# Side-chain substitutions in a minibinder for an Aeromonas transcriptional regulator

The target was a transcriptional regulator from Aeromonas, possibly a single domain of it.

Target sequence: MQDVIDELNEMVRQAGSQAVASDLICQETGYSMPQSTISRLCRGEGKAGLICLTAYALRHALARRAVDDEVPPPDFP

Starting binder sequence: SDEDEEERRYEKKRIRRIIIKRAREIIRYLRRRAKRDKKLRKRLDKLEKKLDKLESVDPDDEELLDKIIDKILDVFAKLYIIARLL

Computed backbone of the complex, before any changes:
Amino acid sequence: MQDVIDELNEMVRQAGSQAVASDLICQETGYSMPQSTISRLCRGEGKAGLICLTAYALRHALARRAVDDEVPPPDFP
Amino acid sequence: SDEDEEERRYEKKRIRRIIIKRAREIIRYLRRRAKRDKKLRKRLDKLEKKLDKLESVDPDDEELLDKIIDKILDVFAKLYIIARLL
Repeated sequence: MQDVIDELNEMVRQAGSQAVASDLICQETGYSMPQSTISRLCRGEGKAGLICLTAYALRHALARRAVDDEVPPPDFP
Repeated sequence: SDEDEEERRYEKKRIRRIIIKRAREIIRYLRRRAKRDKKLRKRLDKLEKKLDKLESVDPDDEELLDKIIDKILDVFAKLYIIARLL
């Protein structure tokens, strides 16, 4: 789990901020996740499934944004 | 209020559908990567069977909905962690 938490933190940094990450996750999933929830999940405070889902959503959102900047997409969906 | 409760039920059903959809995406990804890895394929079969059973539970059963969402999230987490290791 710590590996996923570390991944989530890195992806929030790549997004630019927790507020931007919240917007990207909402656009990707349709689920409104407040910035305060993202902050708690980044500290490992939350259910493993929610941390994983958040990381998955942000990974996909960042991959879509990176295609526009010609960064290769990640191996994993 | 009654409106707030109904909105929360709607959101829970929406979240349930999203998690199931994303779990099935990971299963498809892992099956492509598994090829002839029998241990991984057996593990995926067990997780998919569990996901199928959880999906069959009526989401209008309010007493079960929270528990079912938690169990679906557990399946999702296992799938995501497996995918990271490949």

All structures and binding effects described here were computed, and none has been tested by experiment.

## Helices 1 and 3 around target L53 and K47

The first design made the substitution I19M in binder helix 1, where isoleucine lay against target L53. It ranked far lower than the parent sequence, the best design to that point. No reliable bound arrangement emerged, so methionine's contacts were unknown. A flexible, unbranched chain may have filled this spot less well than isoleucine.

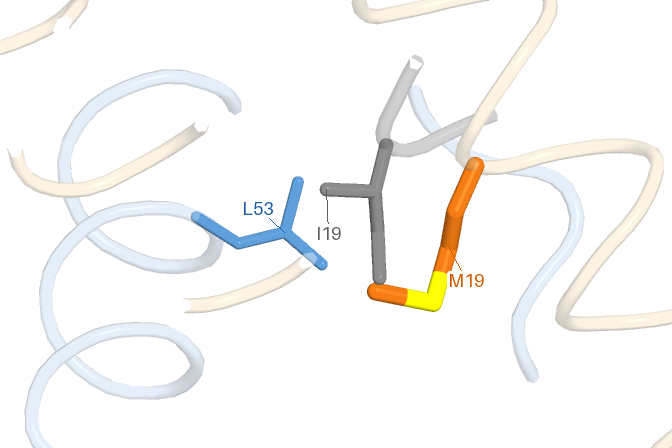
I19M beside target L53, with the old side chain in gray, the new one in orange and target residues in blue. Dashes in these pictures mark polar contacts in a single prediction; the text follows the consensus of the predictions, so the two can differ.

In binder helix 3, F76 rested on target C52, L53 and Y56. With F76W, predicted affinity decreased sharply. The complex could not be modelled with confidence, possibly because the larger indole ring did not fit among these residues.

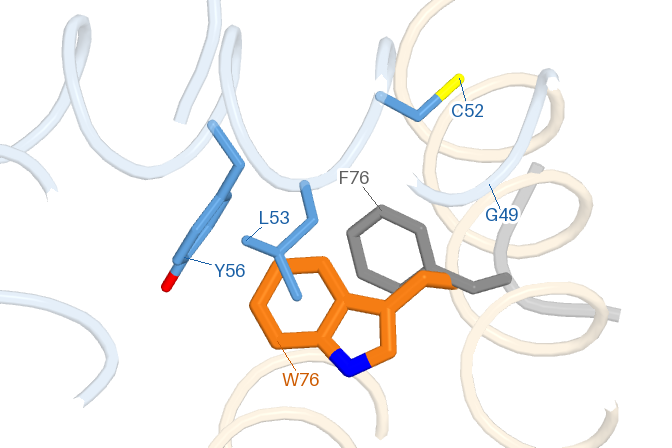
F76W with target G49, C52, L53 and Y56.

D70L replaced the helix 3 aspartate that formed a salt bridge with target K47. The substitution was predicted to be strongly deleterious and left the binder's placement uncertain. Leucine cannot pair with a positive charge, which probably accounted for the loss.

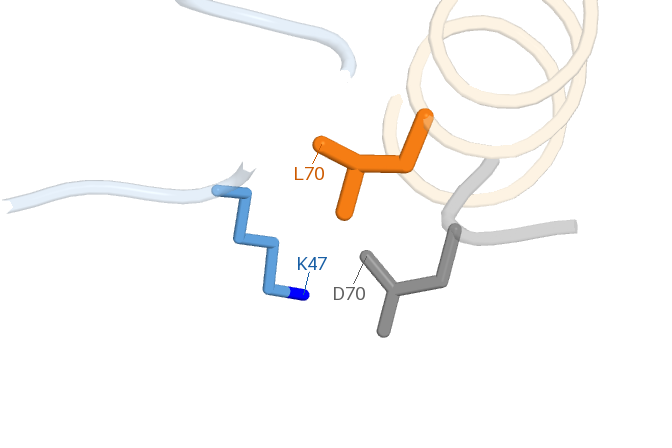
D70L with target K47.

Binder R33, in helix 1, had no consistent contact with the target when it was changed in R33Y. This design ranked lower. Tyrosine found no stable partner either, and binder R14 lost its packing against target G30. The contacts offered no clear explanation.

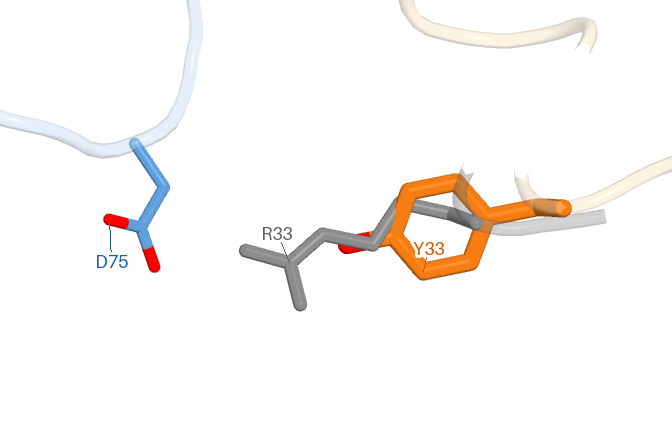
R33Y with target D75.

F76I placed a branched aliphatic side chain where the binder's phenyl ring met target C52, L53 and Y56. The modelled interface deteriorated severely, and no dependable binding geometry remained. Since both a smaller and a larger hydrophobic residue had fared poorly, shape seemed to matter here.

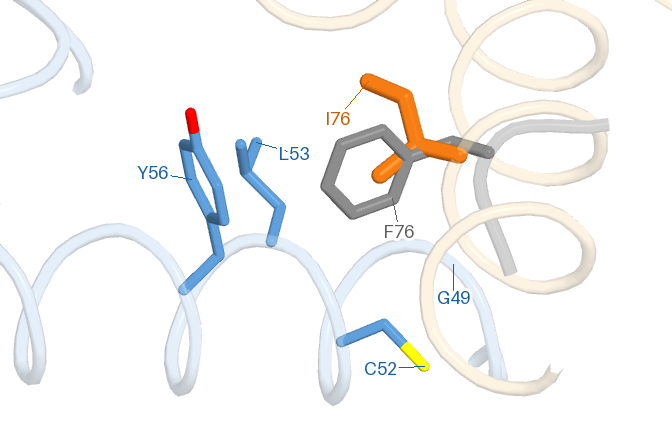
F76I with target G49, C52, L53 and Y56.

Binder L73, one helical turn away, touched target G49 and L53. L73M brought a large decrease in predicted affinity. Methionine kept the contact with G49 but lost L53, suggesting that leucine's branched end was better shaped to span the two.

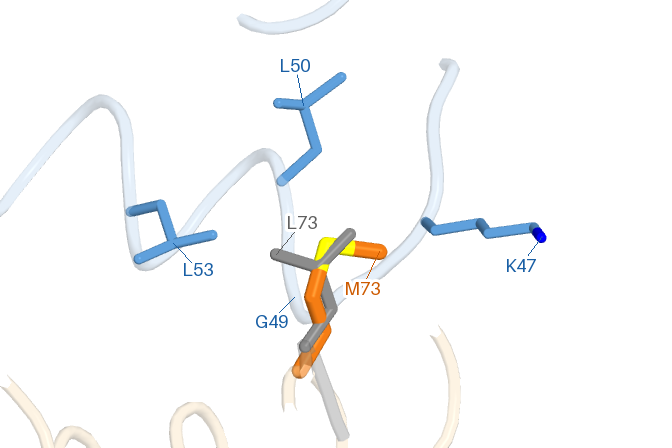
L73M with target K47, G49, L50 and L53.

F76Y added a hydroxyl to the binder ring lying on target C52, L53 and Y56. The design ranked far lower and yielded no trustworthy complex. Taken together, the three replacements implied a closely fitted site that needed the phenyl ring and tolerated neither extra bulk nor an added polar group.

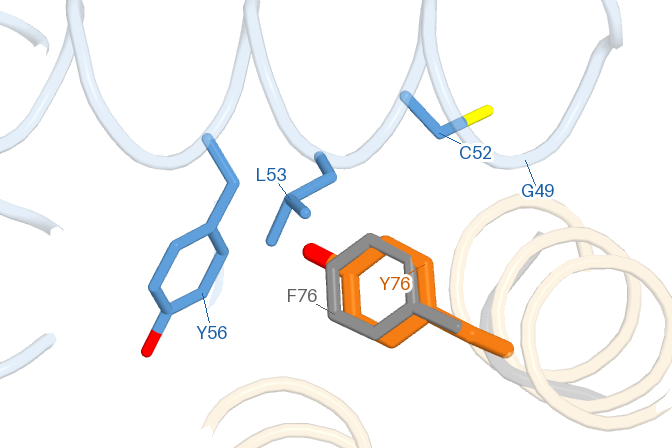
F76Y with target G49, C52, L53 and Y56.

The neighbouring binder residue, A77, touched target C52. Enlarging it through A77I was predicted to be highly deleterious. The binding mode became uncertain, perhaps because the two helices approached too closely here to admit much more than a methyl group.

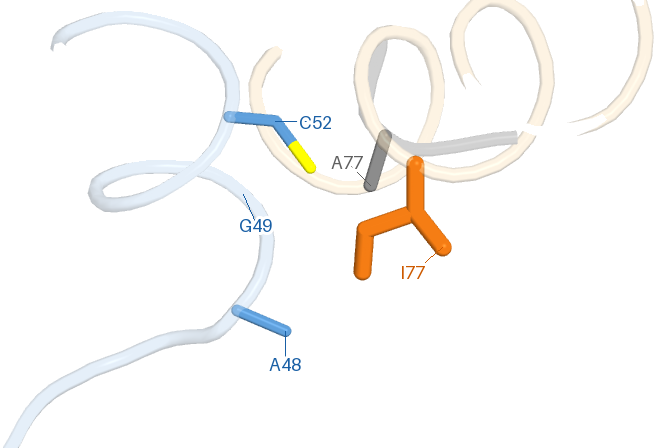
A77I with target A48, G49 and C52.

## The target's N-terminal helix

Near the end of helix 3, binder R84 lay against target D3 and V4 and formed a salt bridge with E7, although it also sat near the like-charged R59. With R84T, the modelled interface deteriorated. Threonine only grazed target E7 and R59.

Elsewhere, binder R14 gained a hydrogen bond to the target T29 backbone and binder A77 reached target A48, while binder I18 lost target T29 and binder R22 lost its hydrogen bond to the target E28 backbone. Arginine's reach and its pairing with E7 apparently outweighed any repulsion from R59.

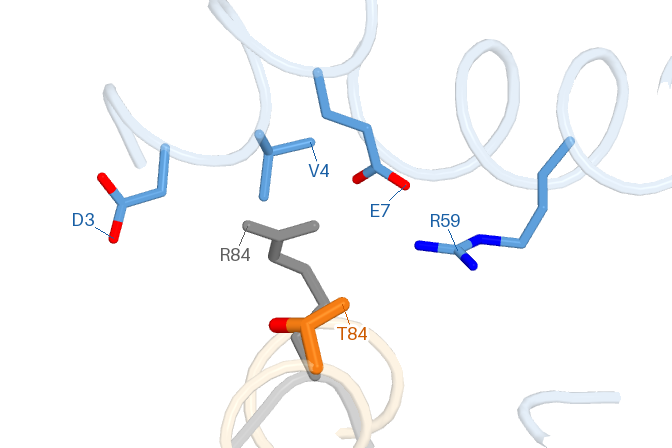
R84T with target D3, V4, E7 and R59.

## Helix 1 along target Y56, H60 and Y31

L30H changed a binder leucine in helix 1 that made no persistent target contact. Predicted affinity increased, and this design became the parent sequence. Histidine both packed against target Y56 and hydrogen-bonded to it, a pairing open to a polar ring but not to leucine.

The surroundings also shifted. Binder L79 gained packing and a backbone hydrogen bond with target Y56, and binder L73 reached target L50. Binder R14 lost its packing on target G30, and binder R22 lost its packing on target Y56 and its hydrogen bond to the E28 backbone. The benefit probably came from the fuller engagement of Y56.

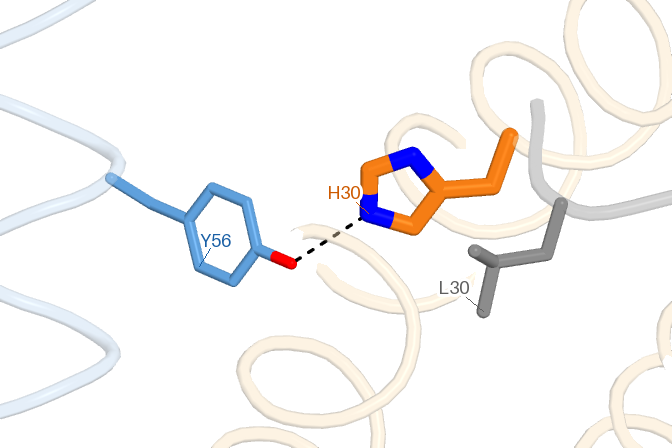
L30H with target Y56.

Earlier in helix 1, binder I15 touched Y31 in a target loop. I15T ranked lower than the new parent sequence. Threonine still touched Y31, and binder R84 gained packing against target D3, so no lost contact explained the result. A smaller, more polar residue may have buried less hydrophobic surface.

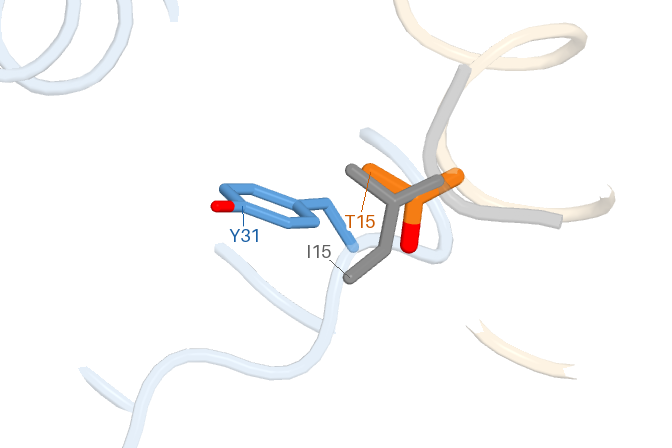
I15T with target Y31.

Binder Y29 had initially rested on target F76 and P77, but had no regular partner in the current parent sequence. Y29E was predicted to be beneficial and was carried forward alongside H30. Glutamate only brushed target H60, too little to explain the gain, although a charged residue may have suited an exposed position better.

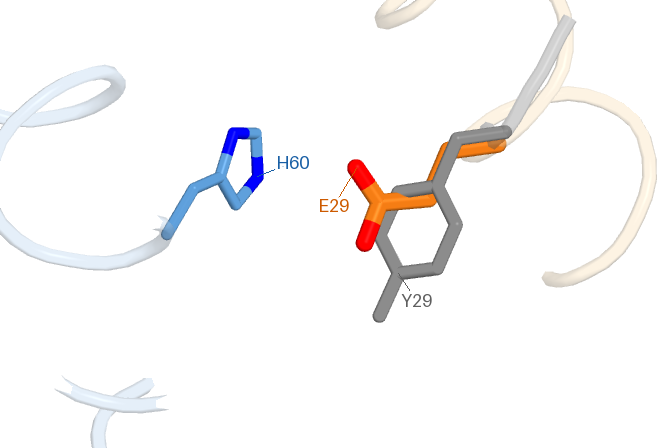
Y29E with target H60.

I15F put an aromatic ring in place of the binder isoleucine touching target Y31. The modelled interface improved, and the substitution joined the parent sequence. Phenylalanine contacted both Y31 and L53 of the target. Binder F76 also regained packing against target Y56, while binder I18 lost contact with target T29 and G30. Together with the threonine result, this suggested that position 15 favored a large hydrophobic group able to bridge the loop and the helix.

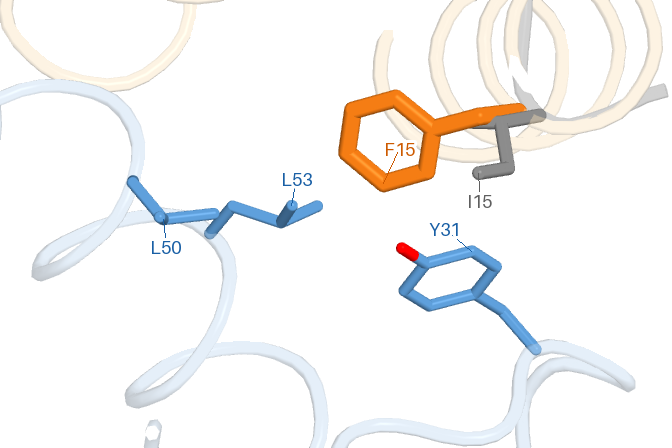
I15F with target Y31, L50 and L53.

## Contacts with target K47, Y56 and F76

Binder D70 now packed against target K47 as well as forming the salt bridge. D70E was predicted to be neutral, so aspartate was retained. Glutamate kept the salt bridge without the packing, and binder L73 regained contact with target L53. Set beside D70L, this indicated that negative charge probably mattered more than exact length.

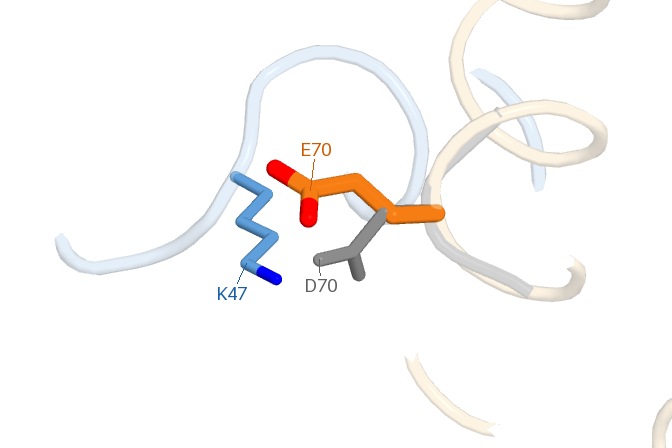
D70E with target K47.

In helix 3, binder L79 lay against target Y56 and hydrogen-bonded to it through the backbone. After L79Y, predicted affinity decreased steeply, and the model gave no credible docked structure. The larger, rigid ring may have crowded Y56, which binder H30, F76 and Y80 already surrounded.

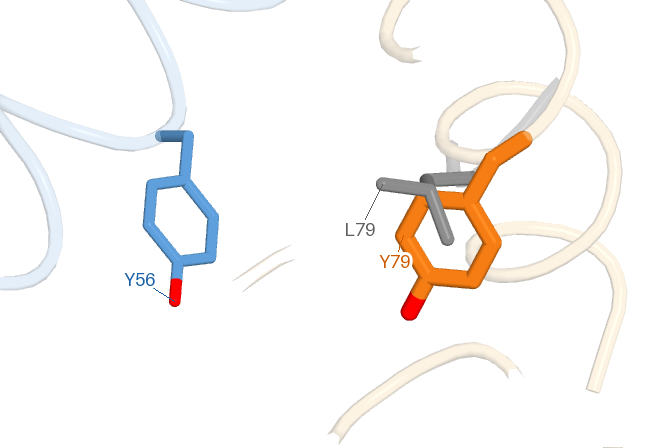
L79Y with target Y56.

Binder R33 had by now come to rest on target F76. R33K ranked about level with the parent sequence and was not adopted. Lysine made no lasting target contact, so arginine's packing evidently contributed little. As tyrosine had ranked lower in the earlier background, a flexible, positive side chain may have been preferred here.

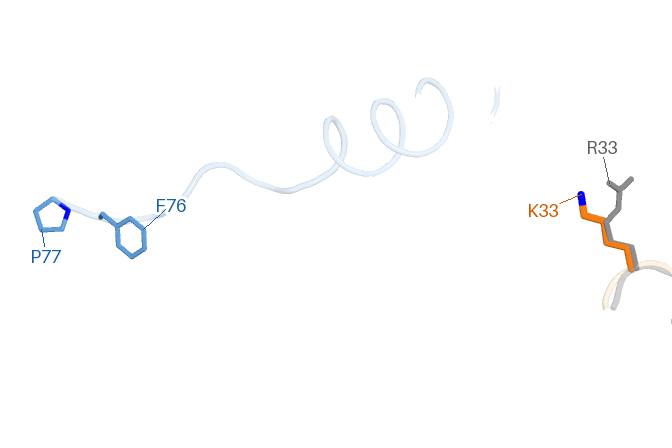
R33K with target F76 and P77.

## What the target favored

The best design combined I15F, Y29E and L30H. It ranked far higher than the starting binder, and its interface was predicted with confidence.

Final binder sequence: SDEDEEERRYEKKRFRRIIIKRAREIIREHRRRAKRDKKLRKRLDKLEKKLDKLESVDPDDEELLDKIIDKILDVFAKLYIIARLL

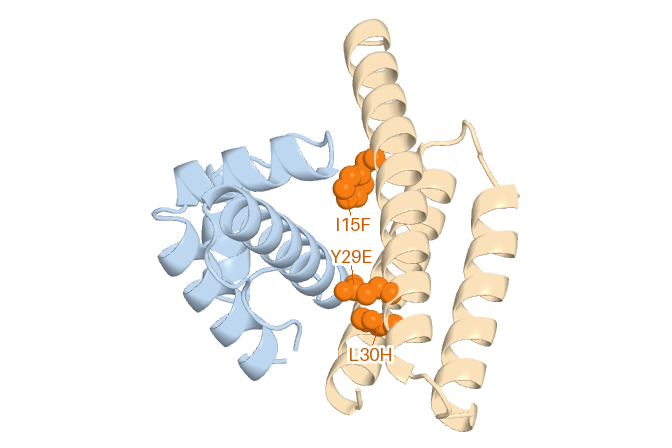
The whole final complex, with the target in pale blue, the binder in pale orange and the side chains that differ from the start as orange spheres.

The predictions favored closely fitted hydrophobic side chains along the target helix bearing G49, C52, L53 and Y56. On the binder, these were isoleucine at 19, leucine at 73 and 79, phenylalanine at 76 and a small alanine at 77. Position 15 had room for a phenyl ring linking target Y31 and L53.

Target Y56 was a focus of the modelled interface, and binder position 30 favored histidine, which could both pack and hydrogen-bond there. Binder Y80 contacted Y56 and several other target residues and hydrogen-bonded to target E7, but it was never varied, so its importance could only be inferred.

At the edges, the predictions favored complementary charges: an acidic residue at binder position 70 for target K47, and arginine at 84 for target D3 and E7. Glutamate at binder position 29 was also preferred, for unclear reasons. The changes to avoid, on these predictions, were added bulk at 76, 77 or 79, isoleucine at 76, methionine at 19 or 73, a small polar residue at 15, tyrosine at 33, and loss of the charge at 70 or 84.